User: How does a nanobody grip a helical surface where exposed hydrophobic side chains sit among glutamates and arginines? My target is the glutaredoxin-like protein C5orf63 homolog from Nematocera.

Target sequence: MRRVFPWSCRRHSHRGKPTVTLFSTEACTLCHDVVQELQPFQERIELEVVDIGRKENVRFLRLYRYDIPVIFLNGEFISEHRLNLQLFRRKLEEFELYE

Starting nanobody: EVQLVESGGGLVQAGGSLRLSCAASGRTSGIEAMGWFRQAPGKERTFVARISWSDGSTYYADSVKGRFTISRDNAKNTVYLQMNSLKPEDTAIYYCAAFVREGPNDFYIYWGQGTQVTVSS

Predicted complex (target, then binder):
């Protein structure tokens, strides 16, 4: 896997909704498109938008600035530049059946 | 290869009940969980319920908690979805799914053909 989720904490095996992490900036048109594509899933996920342009998130600029939007599901890399919707659905369904 | 066959769908009045069944056949020894998803016209297929093969634990989507119950037959690779207090919003094609381990790192989801549930007001 080319992308590694940057959180130091492990994702938990709790029976909640999975967390989708979107690395973005305010000016990112492609990132806005991903947010819209994720709207049909809002009842099945918890969306966490990380604005890498913010001062507190500067550590992510080095990792992702040229690749945003970067999307993870529960710490697993899904895609960059655009949402890979087919892979996203599959991974979401896997979580819902097994986790 | 695992084959899944759903049955039990139909037309029912709001407030009514239906029981769906799903029988798994083929290479079923690797089944780790089975469950139900549903898809209303023009919508994404969404999770309904699942049951773990290892410990029998269940999990439900918030929209069906308290109304739907998933269970399995003790001696068969068959799961059931008891649907009570049905609402028009429950109208959908219901799909059975099985999460199957076919090797150390080889996992697959198998899907049934779907069974229509229609809840009239």
């Amino acid at each position: 896997m080319r992308r590694v989720f940057p959180w130091s904490c492990r994702r938990h095996s709790h029976r909640g909704k999975p967390t989708v992490t979107l690395f973005s900036t305010e000016a990112c048109t492609l990132c806005h498109d991903v947010v819209q594509e994720l709207q049909p899933f809002q009842e099945r996920i918890e969306l966490e938008v990380v604005d890498i342009g913010r001062k507190e998130n500067v550590r992510f600029l080095r990792l992702y600035r040229y690749d945003i939007p970067v999307i993870f599901l529960n710490g697993e890399f899904i895609s960059e530049h655009r949402l890979n919707l087919q892979l996203f659905r599959r991974k979401l369904e896997e979580f819902e059946l097994y986790e | 290869e695992v084959q899944l066959v759903e049955s039990g769908g139909g037309l029912v009045q709001a407030g009514g009940s239906l029981r769906l069944s799903c029988a798994a056949s083929g290479r079923t020894s690797g089944i780790e969980a089975m469950g139900w998803f549903r898809q209303a016209p023009g919508k994404e297929r969404t999770f309904v319920a699942r049951i773990s093969w290892s410990d029998g634990s269940t999990y439900y989507a918030d929209s069906v908690k308290g109304r739907f119950t998933i269970s399995r037959d003790n001696a068969k690779n068959t799961v059931y979805l008891q649907m009570n207090s049905l609402k028009p919003e429950d109208t959908a094609i219901y799909y059975c799914a099985a999460f199957v381990r076919e090797g150390p790192n080889d996992f697959y989801i198998y899907w049934g053909q779907g069974t229509q549930v229609t809840v009239s007001s």

Model: It has to cover the greasy groups while leaving the charges solvated or paired. Structures here are computed rather than measured, as is every verdict on whether binding rises, falls or holds. Numbering is sequential along each chain, not by an antibody scheme. Each candidate is compared with the template, the best design so far.

User: What does S52K do in CDR2?

Model: The modelled interaction gets stronger. Serine has no lasting contact, whereas the longer lysine reaches target Y98, lying against it and hydrogen-bonding to its backbone. S52K enters the template.

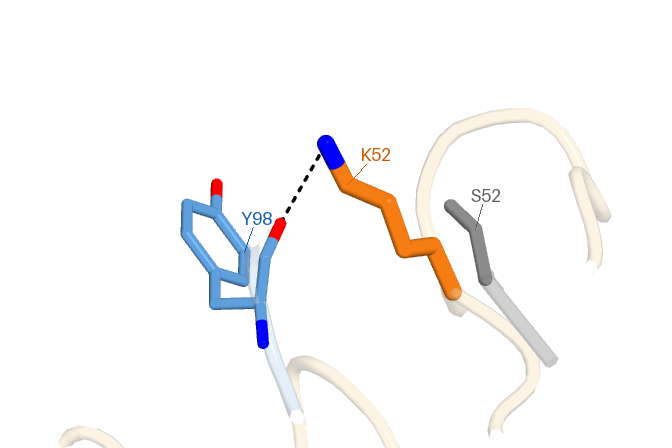
S52K beside target Y98, with the old side chain gray, the new one orange and target residues blue. The close-ups each come from a single predicted structure, whose polar contacts are dashed; a bond that most other predictions lack is treated as absent in the text.

User: And Y59S, also in CDR2?

Model: Predicted binding is about unchanged. Serine gives up the tyrosine's contact with target R15, which therefore seems dispensable. The template keeps Y59.

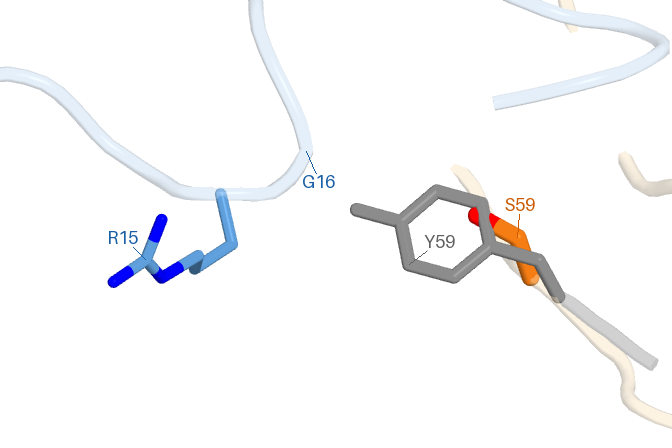
Y59S with target R15 and G16.

User: What about F99L in CDR3?

Model: It brings a predicted gain and is carried forward. Phenylalanine touches target E94, L97 and Y98; leucine keeps just the latter two. The smaller side chain may fit that hydrophobic pair more comfortably.

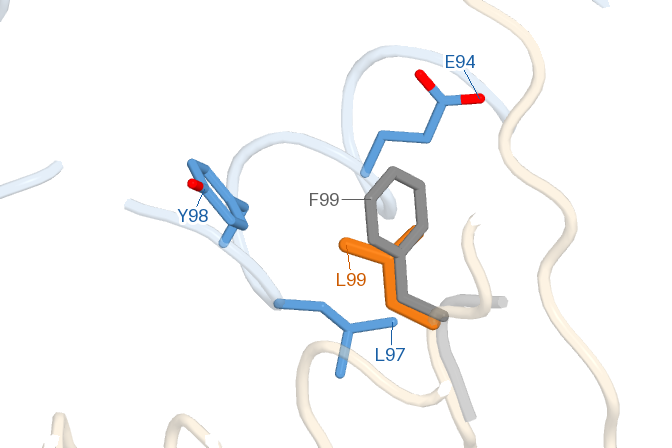
F99L with target E94, L97 and Y98.

User: How does A33P fare in CDR1?

Model: It is predicted to impair binding. Alanine only grazes target L97, while proline rests against L97 and Y98, so the contacts don't explain the loss. A33 stays.

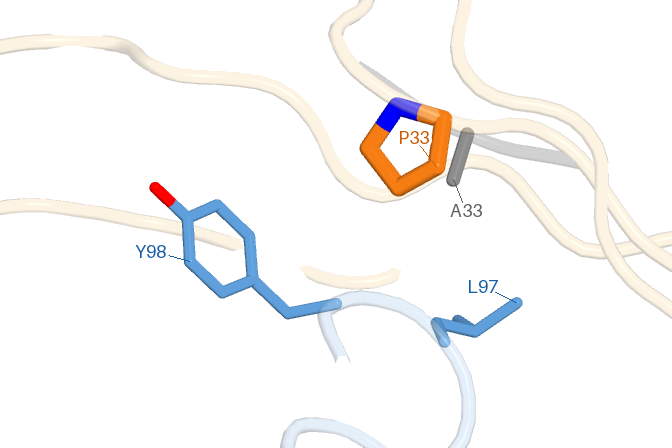
A33P with target L97 and Y98.

User: What happens with R50G in CDR2?

Model: The modelled interaction gets much weaker. Arginine lies against target L97 and hydrogen-bonds to the backbone of L97 and E99. Glycine does neither, and new contacts from other binder residues apparently cannot compensate.

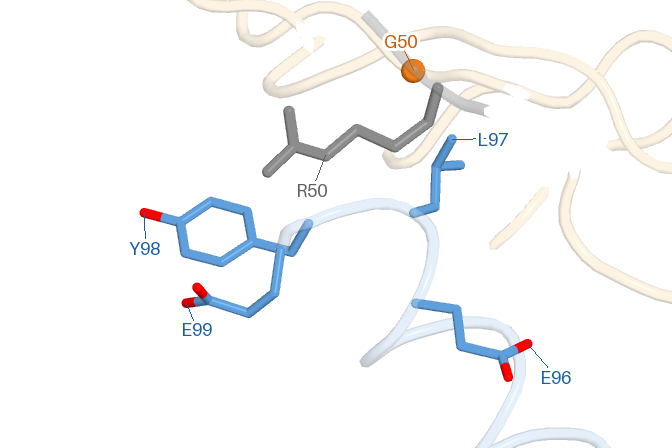
R50G with target E96 through E99.

User: Suppose G35R, Y59W and I109F come together, one in each CDR?

Model: That is a large predicted loss. In the template, binder G35 sits just beside target L97, Y59 skims target R15 and G16, and I109 covers target E93, E94 and L97. The candidate cannot be placed reliably. Crowding is plausible, since all three residues grow, but none can be singled out.

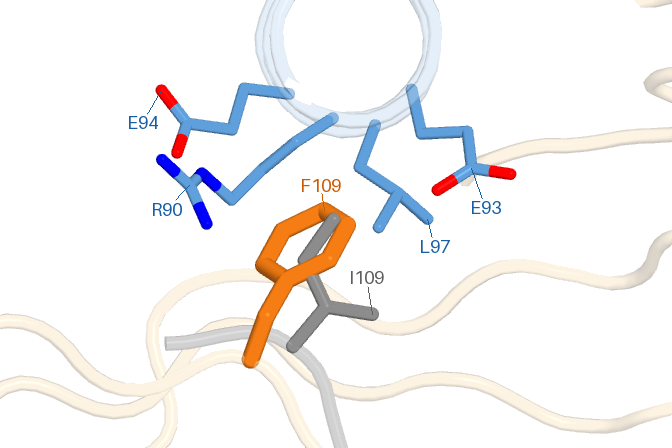
I109F, laid onto the template's pose, with target R90, E93, E94 and L97.

User: And reversing a charge with K52E?

Model: It is predicted to impair binding severely. Lysine only brushes target L97 and Y98 in this template, yet with glutamate no dependable binding arrangement emerges. Repulsion from the target's acidic C-terminal end may contribute.

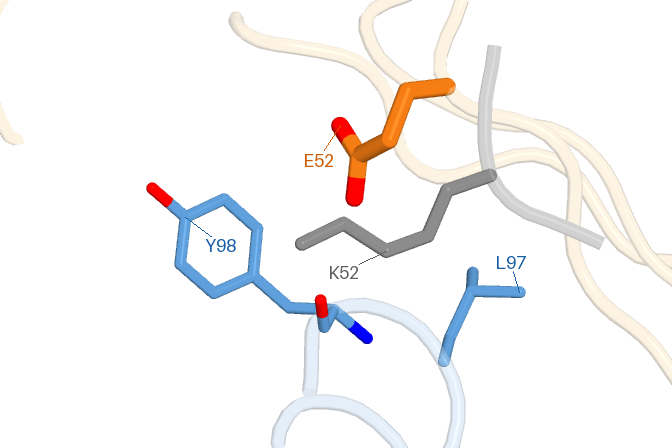
K52E with target L97 and Y98.

User: What of A33P and R50D with F107S in CDR3?

Model: The modelled interaction is far weaker, and its geometry is uncertain. Aspartate cannot donate arginine's hydrogen bonds to the target backbone. However, A33P is unfavorable alone, and binder F107, which skims target E94, changes too, so the cause stays unresolved.

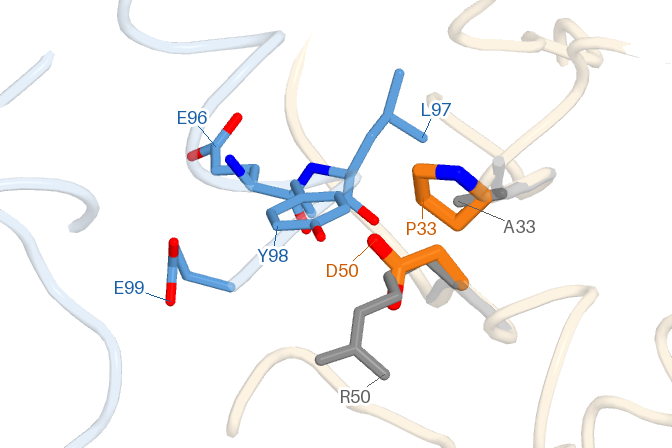
R50D and A33P, laid onto the template's pose, with target E96 through E99.

User: What does the binder substitution A97I do in CDR3?

Model: It gives a large predicted loss. Alanine sits directly against target L97, and the isoleucine candidate finds no convincing placement. There is probably too little room for a branched side chain.

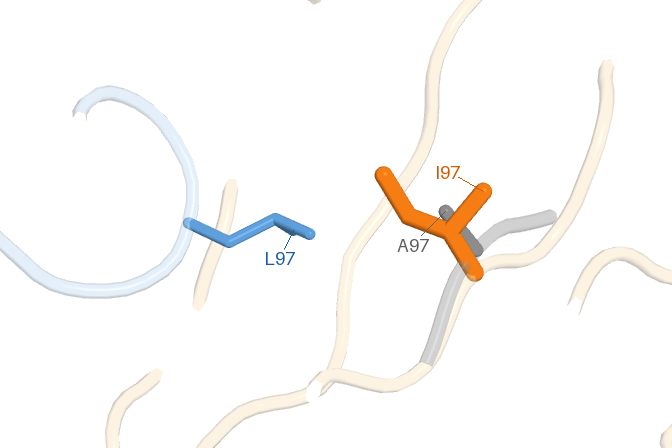
Binder A97I with target L97.

User: How about R50H?

Model: Predicted binding is much weaker. Histidine touches target L97 and Y98 and hydrogen-bonds to the backbone of E96 and L97, but lacks arginine's bond to E99. Arginine's reach and positive charge may both matter.

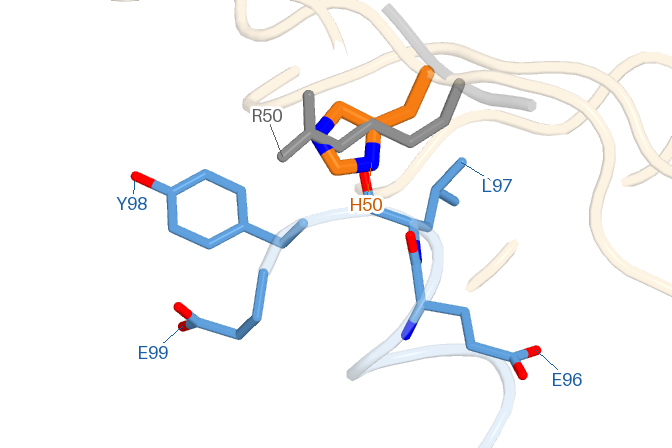
R50H with target E96 through E99.

User: And E32R in CDR1, with R50K and L99M?

Model: Together they are predicted to impair binding. Binder R32 settles against target Y98, K50 adds a bond to the target E96 backbone, and M99 reaches target E94. Meanwhile binder A97 loses contact with target L97, which might outweigh those additions. No substitution is isolated, and the template still carries only S52K and F99L.

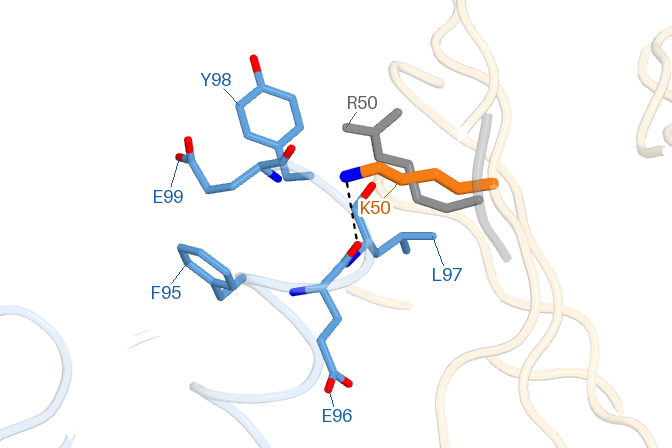
R50K with target F95 through E99.

User: What does K52N do?

Model: The predicted loss is large. Asparagine, like lysine, only grazes target L97 and Y98, so its own contacts explain little. Elsewhere, binder F37 leaves target E96, and R50 loses its bond to the target L97 backbone. Since serine, glutamate and asparagine all trail lysine, a positive charge near the target's acidic end seems useful.

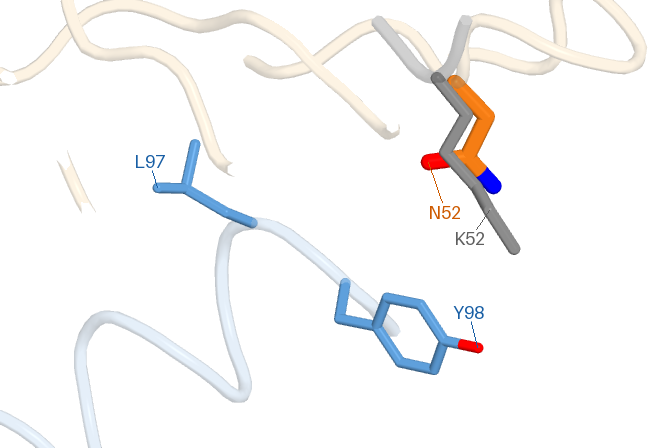
K52N with target L97 and Y98.

User: What about E32H with F107Y and Y108E in CDR3?

Model: The modelled interaction gets stronger, and all three join the template. Where binder E32 hardly meets target Y98, H32 lies against it and hydrogen-bonds to its backbone. Binder position 107 trades a glancing contact with target E94 for packing against Y98, while position 108 has no stable contact either way. Better enclosure of Y98 may be the reason, but the credit belongs to the set.

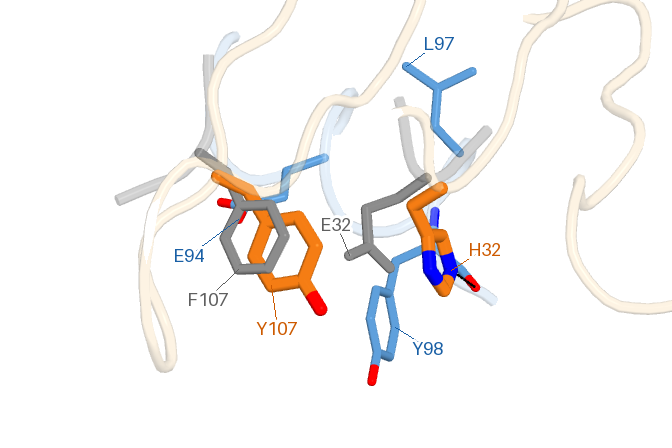
F107Y and E32H with target E94, L97 and Y98.

User: How does L99K fare?

Model: It is predicted to impair binding greatly. Leucine covers target L97 and Y98, whereas lysine keeps only L97, and binder H32 loses its bond to the target Y98 backbone. Burying a charge against this hydrophobic pair is probably costly.

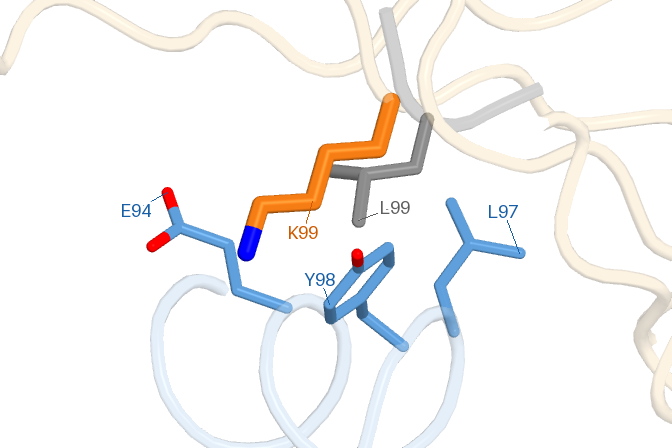
L99K with target E94, L97 and Y98.

User: And R50K, K52Y and I109M together?

Model: The modelled interaction gets weaker. Binder K50 adds a bond to the target E96 backbone, Y52 rests on target Y98 and E99 and bonds to their backbone, and M109 keeps isoleucine's partners. Yet position 52 loses its charge, and binder A97 again parts from target L97. Either could matter, and no single substitution can be blamed.

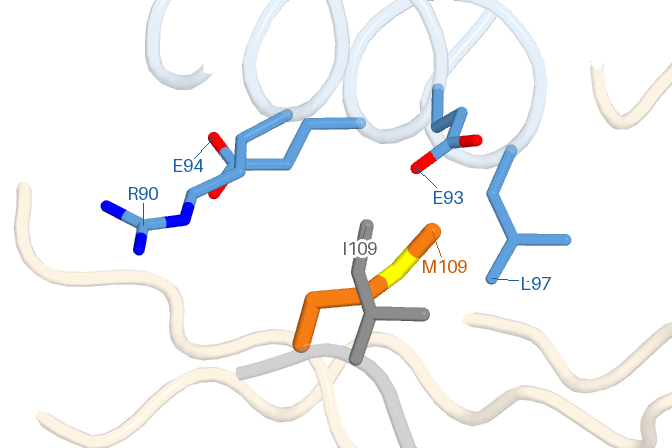
I109M with target R90, E93, E94 and L97.

User: What happens with K52R, Y59Q and Y107E?

Model: Predicted binding holds roughly steady, so the template stays. Binder R52 keeps the positive charge, lies against target Y98 and bonds to its backbone. Meanwhile Q59 gives up the packing against target G16, and E107 that against target Y98. Gains and losses may cancel.

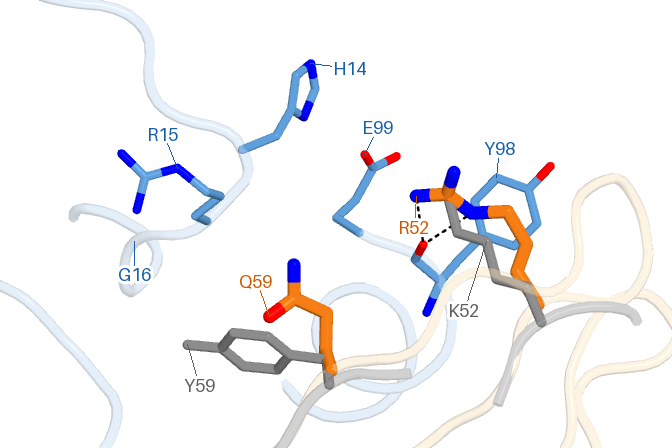
K52R and Y59Q with target H14, R15, G16, Y98 and E99.

User: And A33S?

Model: The modelled interaction is about the same. Serine hydrogen-bonds to the backbone of target L97, a residue alanine only skims, but binder F37 loses contact with target E96. The extra bond brings no evident net benefit, and A33 stays.

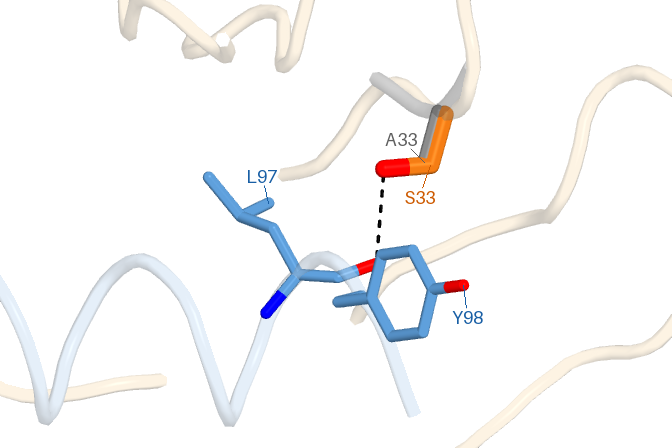
A33S with target L97 and Y98.

User: Which design is best overall, and what does this target want?

Model: The best carries E32H, S52K, F99L, F107Y and Y108E. Its predicted binding is far stronger than the starting nanobody's, with moderate confidence in the interface.

Final nanobody: EVQLVESGGGLVQAGGSLRLSCAASGRTSGIHAMGWFRQAPGKERTFVARIKWSDGSTYYADSVKGRFTISRDNAKNTVYLQMNSLKPEDTAIYYCAALVREGPNDYEIYWGQGTQVTVSS

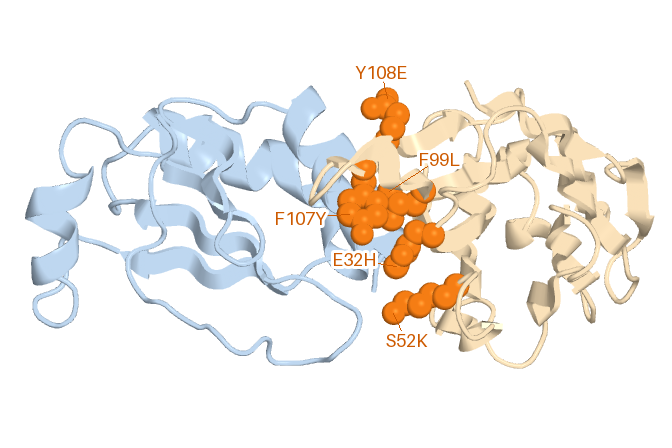
The whole final complex, with the target pale blue, the binder pale orange and side chains that differ from the start as orange spheres.

The predictions favor a snug enclosure of target L97 and Y98. On the binder, that means a small alanine at 97, leucine at 99 and the retained isoleucine at 109, with the rings of H32 and Y107 against target Y98. They also favor long, positive side chains near the target's acidic end: arginine at 50, bonding to the backbone, and lysine or perhaps arginine at 52.

In the framework, binder E44 and R45 form salt bridges with target R89 and E93, while F37, F47 and W111 lie along the helix, though no candidate tests these. Binder position 59 tolerates serine.

The predictions argue against bulk at binder position 97, lysine at 99, proline at 33, and short neutral or acidic residues at 50 and 52. Fit and charge appear to count for more than added contacts.